The binder covers a patch of helix, strand and loop on an Mth938-like domain-containing protein from Alphaproteobacteria, a surface where hydrophobic side chains lie among charges of both signs. The binder is a 113-residue nanobody, numbered sequentially along its chain rather than by an antibody scheme. All structures and shifts in binding described here are computed, not measured.

Target sequence: MSLDITPLVSDGRLMISSYGDGRFTVNDRKVEGSILLYENRVEPWTATEASEITLDSIQPLLNVAENYDILIIGYGELSKMPPKDIRLAAKEKGLVLEWMNSGAAARTFTVLQTEDRRTLAAIIAV

Starting nanobody: QVQLQESGGGLVQPGGSLRLSCAASGTTIRIIVMGWYRQAPGKERELVASIDDRGNTNYAESVEGRFTISRDNVKNTLYLQMNSLKPEDTAMYYCRDFTHQSWGQGTQVTVSS

In silico complex, binder last:
């Protein structure tokens, strides 16, 4: 699969139909690596493991937070707690932070999209 | 509409055990992500444990090895088995549906001699 350097923009809601082997399928397009999902876009995310989840890495999501209610972070396979600065930043922006493994994050994001919930996501590829 | 009702809290001595239950209605817990949070007086709610729709679990470092999250898909009930309880585990414990962002009303756990 070739990586599309232009963000995927959809006429409808973003939906994750599959994940695994280091990639996702979003609206029938395969995307390699970790992803950010916002404003009907899919963009590459720099984090490849939970320790790389930083406030700076999710800044594009925080910049548009006023139009959203929920922030899902998929931390890969194993993690214990969300970083304090991320928890506080989400709270300041009025976002409900949901912190879960990446598989659960992909499935939860899609459920919330089918329910028309205003949801941001950052998901590490697994 | 998702409704979550916790039970099983109470007063227990240090080293004791409790099992919390969370009965869910308005959703099928088999297909959602759920978990337990707790809130001690004067502190924010903190994640204790979570379980996803595939059975994968995650635990706060402070409870790992002592607490076990599980669910019964037939009874549509989430559980938290709490062993080797410490005074610092004293808190209101809340069941949460992560998928739909629903909270229960909470059940009090008090660990004191």
């Amino acid at each position: 699969m070739s990586l599309d350097i232009t963000p995927l923009v959809s006429d409808g809601r973003l939906m994750i139909s599959s994940y695994g082997d280091g990639r996702f399928t979003v609206n029938d397009r395969k995307v390699e690596g970790s992803i950010l999902l916002y404003e009907n876009r899919v963009e590459p995310w720099t984090a490849t493991e939970a320790s790389e989840i930083t406030l700076d890495s999710i800044q594009p999501l925080l910049n548009v937070a006023e139009n959203y209610d929920i922030l899902i972070i998929g931390y890969g396979e194993l993690s214990k707690m969300p970083p304090k600065d991320i928890r506080l930043a989400a709270k300041e922006k009025g976002l409900v932070l949901e912190w879960m493994n990446s598989g659960a994050a992909a499935r939860t994001f899609t459920v919330l999209q089918t329910e028309d919930r205003r949801t941001l996501a950052a998901i590490i590829a697994v | 509409q998702v409704q979550l009702q916790e039970s099983g809290g109470g007063l227990v001595q240090p080293g004791g055990s409790l099992r919390l239950s969370c009965a869910a209605s308005g959703t099928t817990i088999r297909i959602i992500v759920m978990g337990w949070y707790r809130q001690a007086p004067g502190k924010e709610r903190e994640l204790v444990a979570s379980i996803d729709d595939r059975g994968n679990t995650n635990y706060a470092e402070s409870v790992e090895g002592r607490f076990t999250i599980s669910r019964d898909n037939v009874k549509n009930t989430l559980y938290l088995q709490m062993n080797s309880l410490k005074p610092e585990d004293t808190a209101m414990y809340y069941c949460r549906d992560f998928t739909h962002q629903s909270w229960g009303q909470g059940t009090q756990v008090t660990v004191s001699s």

Each round makes one change to the parent sequence, the best design up to that point, and is judged against it. Both chains have interface residues numbered from 96 to 101, so the chain matters as much as the number.

Round 1 makes D52A in CDR2, and predicted binding is reduced. The binder's D52 hydrogen bonds to target N101 and forms a salt bridge with target R107. Alanine can do neither, which may be why the variant cannot be placed reliably on the target. The aspartate stays.

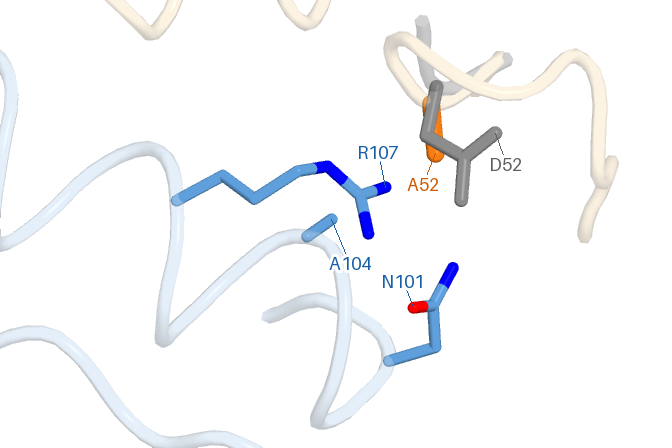
D52A overlaid on the parent's pose near target N101, A104 and R107, with the old side chain gray, the new one orange and target residues blue. Throughout, dashed lines are the polar contacts of just the one model drawn; the discussion ignores those that don't recur across predictions.

In round 2, the model says that Q101N in CDR3 likely diminishes binding. The binder's glutamine rests against target I70 and E98 and hydrogen bonds to the latter. Asparagine has the same amide on a chain one carbon shorter, so reach may matter, although the variant's position is too uncertain to show this. Glutamine is kept.

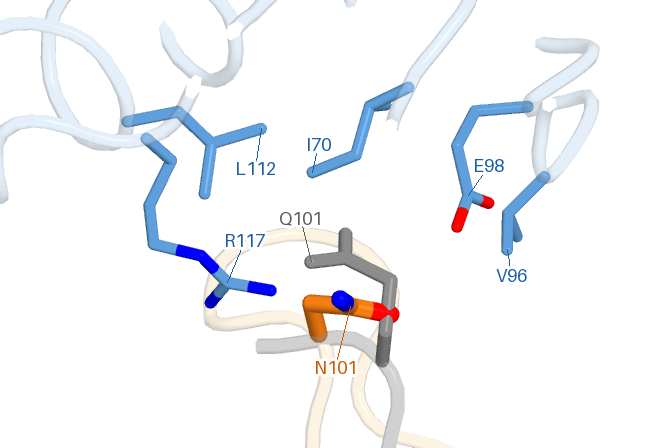
Q101N with target I70, V96, E98, L112 and R117.

The T99D variant of round 3 probably binds the target worse. In CDR3, the binder's T99 lies against V111 on a target helix. Aspartate brings a charge to that hydrophobic contact, a plausible reason why no dependable binding mode emerges. The change is dropped.

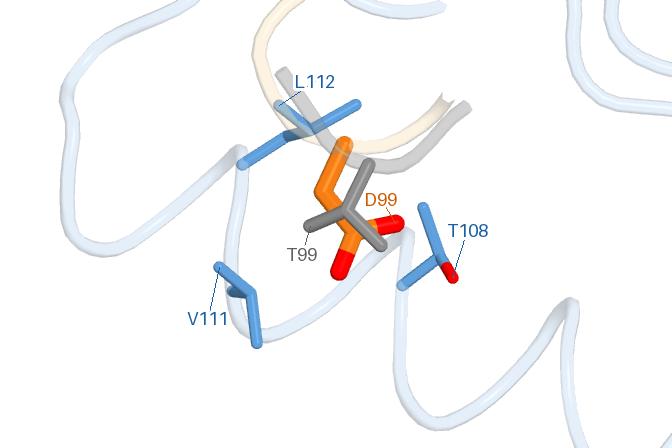
T99D overlaid on the parent's pose, beside target T108, V111 and L112.

R54V, in round 4, is expected to weaken the complex. The binder's R54, in CDR2, touches target R107 despite their shared positive charge. Valine removes that repulsion but is too short to offer the same surface, and the model cannot settle on a placement for it. R54 remains.

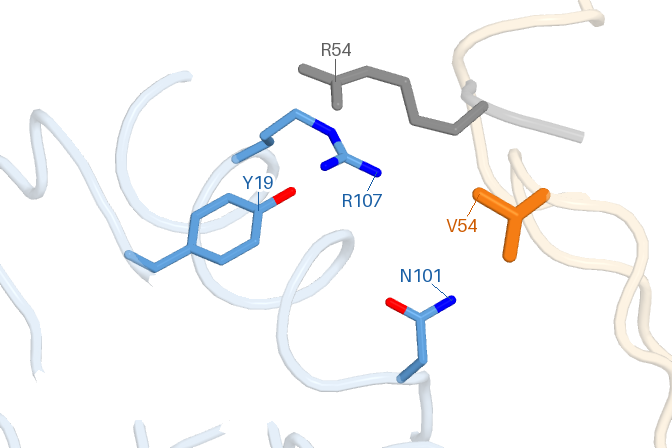
R54V with target Y19, N101 and R107.

Following R96G in round 5, the modelled complex is less stable. The binder's R96, in CDR3, forms a salt bridge with E98 on a target strand. Glycine removes the charge and may also loosen the backbone. The variant has no trustworthy bound structure and is set aside.

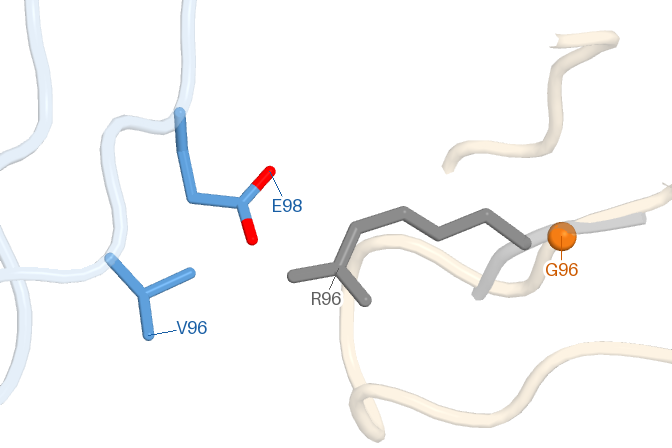
R96G with target V96 and E98.

Predicted binding after R54K, in round 6, is reduced. Lysine keeps the charge and much of the length with which the binder's arginine meets target R107, yet its docking is uncertain. Since valine also falls short, the useful feature may be the flat guanidinium group, which can stack against another arginine. The parent is unchanged.

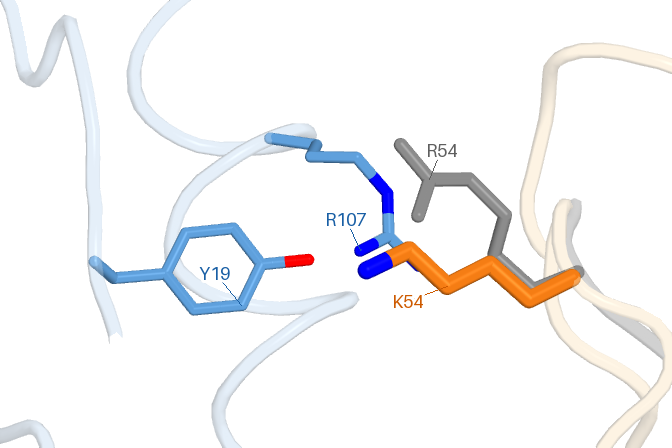
R54K overlaid on the parent's pose, near target Y19 and R107.

From what the model says, F98I in round 7 likely enhances binding by a wide margin. The binder's F98, in CDR3, lies against target E98 and M100, while isoleucine keeps only the contact with E98. Elsewhere, the binder's framework residue E44 gains a salt bridge with target K91. A smaller side chain may let the nanobody seat differently, though the local contacts alone do not explain the gain. F98I enters the parent sequence.

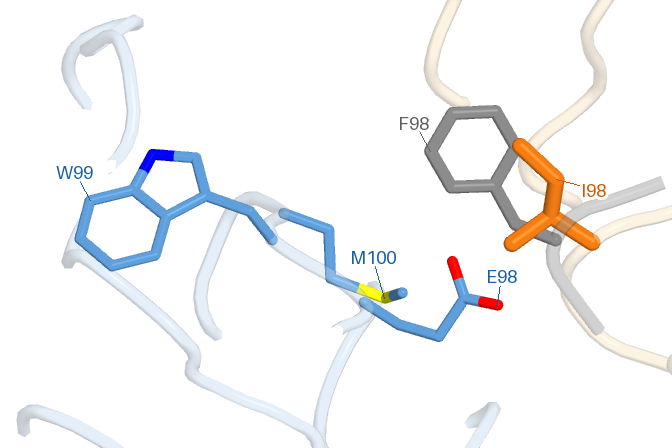
F98I with target E98, W99 and M100.

The D53G variant of round 8 probably binds much worse. In the new parent, the binder's D53, in CDR2, hydrogen bonds to target N101. Glycine has no side chain to make that bond and adds flexibility to the loop, either of which could leave the binding mode as ill-defined as it is. D53 is retained.

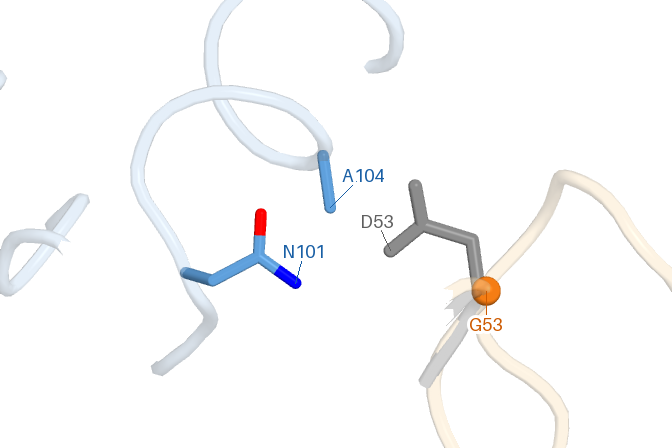
D53G overlaid on the parent's pose, near target N101 and A104.

In round 9, D52N is expected to weaken the complex greatly. The binder's D52 also hydrogen bonds to target N101 in this parent. Asparagine is about the same size and can still form hydrogen bonds, but it yields no reliable placement. Together with the alanine result, this suggests that the carboxylate itself matters, perhaps because target R107 is close. The change is discarded.

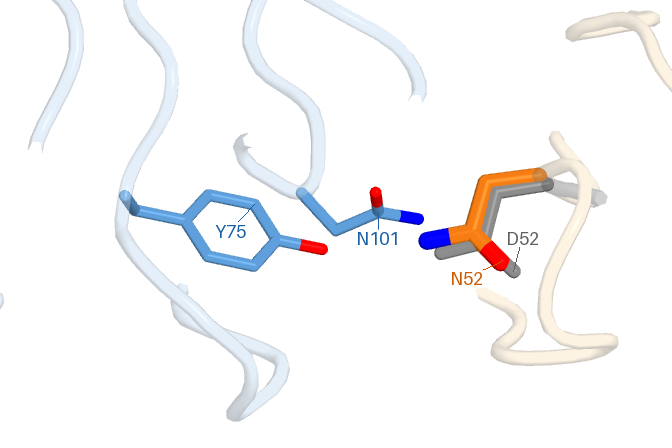
D52N overlaid on the parent's pose, near target Y75 and N101.

Following V33Q in round 10, the complex is predicted to be less stable. The binder's V33, in CDR1, touches target M100. Glutamine touches it too, but the binder's I98 loses its contact with target E98. A longer, polar side chain may suit the methionine poorly and disturb the nearby CDR3. Valine stays.

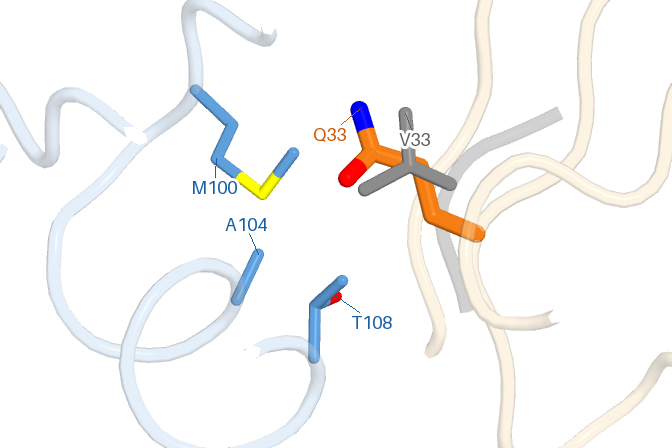
V33Q with target M100, A104 and T108.

Round 11 makes D52Y, and computed binding is sharply reduced. A large, neutral ring replaces the binder carboxylate that bonds to target N101, and the model finds no convincing fit. Crowding may contribute, but loss of the charge is what alanine, asparagine and tyrosine have in common. D52 is kept.

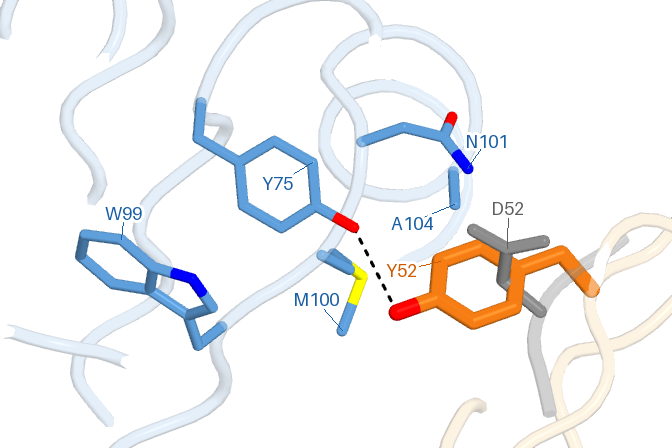
D52Y with target Y75, W99, M100, N101 and A104.

Round 12 applies R96G to the parent carrying I98, and the model indicates that it greatly diminishes binding. The binder's arginine again supplies a salt bridge to target E98, and without it the placement is again uncertain. The same direction in two backgrounds supports a real role for this charge pair in the modelled interface. R96 remains.

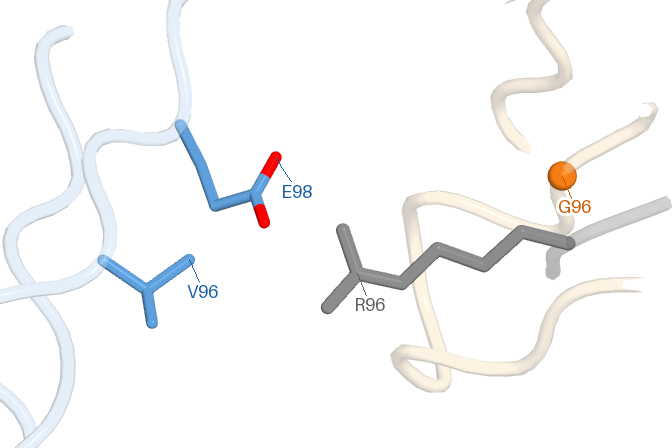
R96G in the I98 background, with target V96 and E98.

The V33F variant of round 13 probably binds far worse. Phenylalanine preserves the binder valine's contact with target M100 and adds one with target A104, so the contacts do not account for the loss. The ring may simply be too bulky for the space. It is not carried forward.

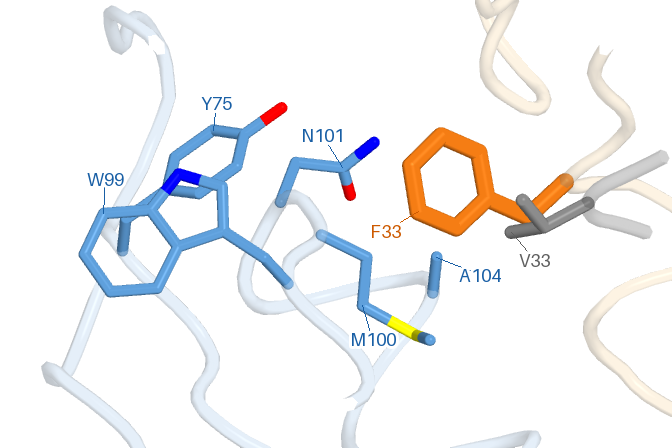
V33F with target Y75, W99, M100, N101 and A104.

N58L, in round 14, is expected to strengthen the complex substantially. In the parent, the binder's N58, in CDR2, only grazes the target loop of S79, K80 and M81. Leucine settles against K80 and M81. The methionine and the aliphatic stem of the lysine are natural partners for a nonpolar side chain, so better hydrophobic contact is the likely source of the gain. N58L joins F98I in the parent sequence.

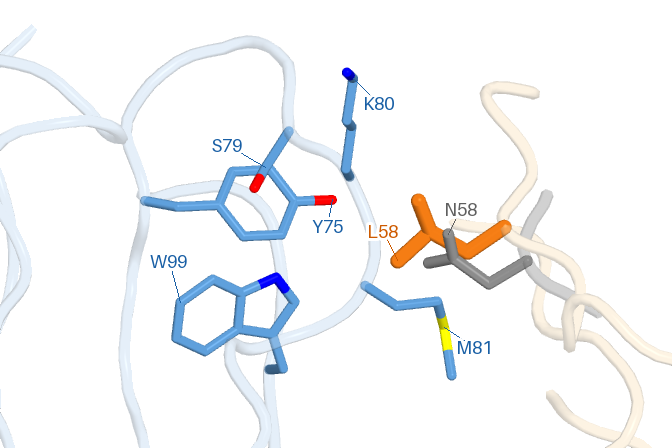
N58L with target Y75, S79, K80, M81 and W99.

Following L58R in round 15, the modelled complex is less stable. Arginine keeps the contact with target M81 and adds a hydrogen bond to the backbone of target W99, but gives up target K80. The binder's L47 also loses target M81, and its N56 loses target L78. One new hydrogen bond apparently does not repay the lost packing, and a positive charge near the lysine may add to the cost. Leucine is retained.

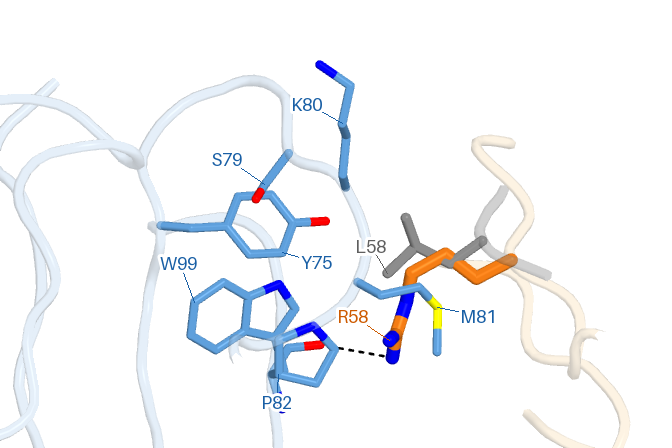
L58R with target Y75, S79, K80, M81, P82 and W99.

Predicted binding after V33F in round 16, now on the parent with L58, is sharply reduced. The ring still touches target M100, but the surrounding contacts shift. Target R107 gains a contact with binder I32 and a salt bridge with binder D52, and has the like charge of binder R54 close by. The binder loses the hydrogen bond from D53 to target N101, the salt bridge from R54 to target E77 and the contact from N56 to target L78. As with glutamine, a side chain larger than valine seems to fit poorly, and V33 stays.

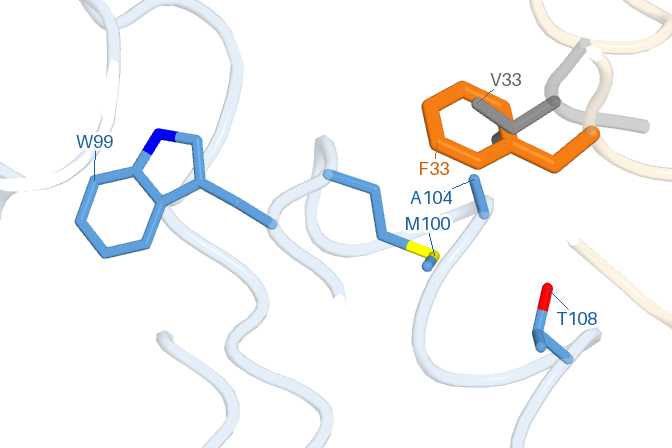
V33F in the L58 background, with target W99, M100, A104 and T108.

In round 17, the model suggests that I98M enhances binding. The binder's isoleucine lies against target E98, whereas methionine only brushes target E98, W99, M100 and T108. Binder D52 gains a contact with target A104 and a salt bridge with target R107, which binder R54 also approaches. The links from binder D53, R54 and N56 to target N101, E77 and L78, respectively, are lost. Much the same rearrangement accompanies the loss in round 16, so it cannot by itself explain this gain. A flexible side chain may be easier to accommodate here. I98M is carried forward.

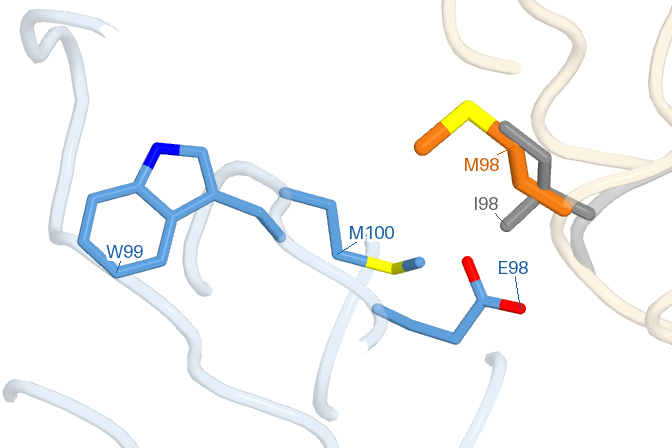
I98M with target E98, W99 and M100.

The best design overall differs from the start by N58L and F98M, the latter reached through isoleucine. It is predicted to bind far better than the starting nanobody, and its interface is modelled with confidence.

Final nanobody: QVQLQESGGGLVQPGGSLRLSCAASGTTIRIIVMGWYRQAPGKERELVASIDDRGNTLYAESVEGRFTISRDNVKNTLYLQMNSLKPEDTAMYYCRDMTHQSWGQGTQVTVSS

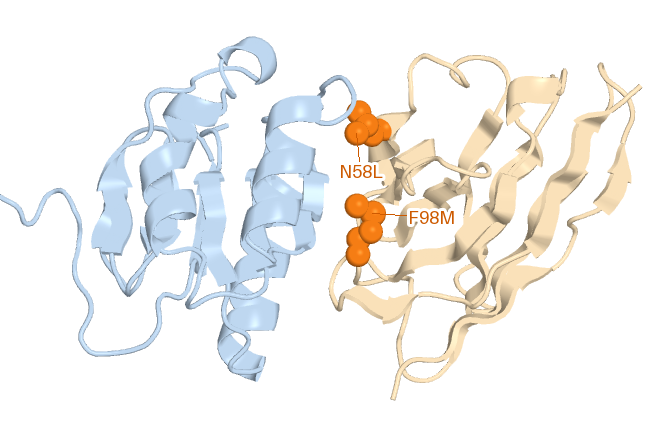
The final complex, with the target pale blue, the binder pale orange and the side chains that differ from the start as orange spheres.

Against this target, the predictions favor polar anchors combined with modestly sized hydrophobic side chains. Target N101 and R107 are best met by aspartates at binder positions 52 and 53, with arginine preferred over lysine or valine at 54 despite the like charge. Target E98 calls for the binder's R96 as a salt-bridge partner and for the full length of the binder's Q101. In the final model, binder E44 also pairs with target K91 and binder H100 with target E115, although neither position is varied.

Among the nonpolar sites, the target surface around Y75, S79 and M81 favors leucine at binder position 58 over asparagine or arginine, with framework residues L47 and A60 also covering M81. Target M100 favors the compact valine at binder position 33, and target T108 and V111 are met by the binder's T99. At binder position 98, methionine is preferred to isoleucine and isoleucine to phenylalanine, even though methionine makes little direct contact. The predictions argue against removing the charged anchors, enlarging position 33, placing an acid beside target V111, or assuming that an added contact means tighter binding.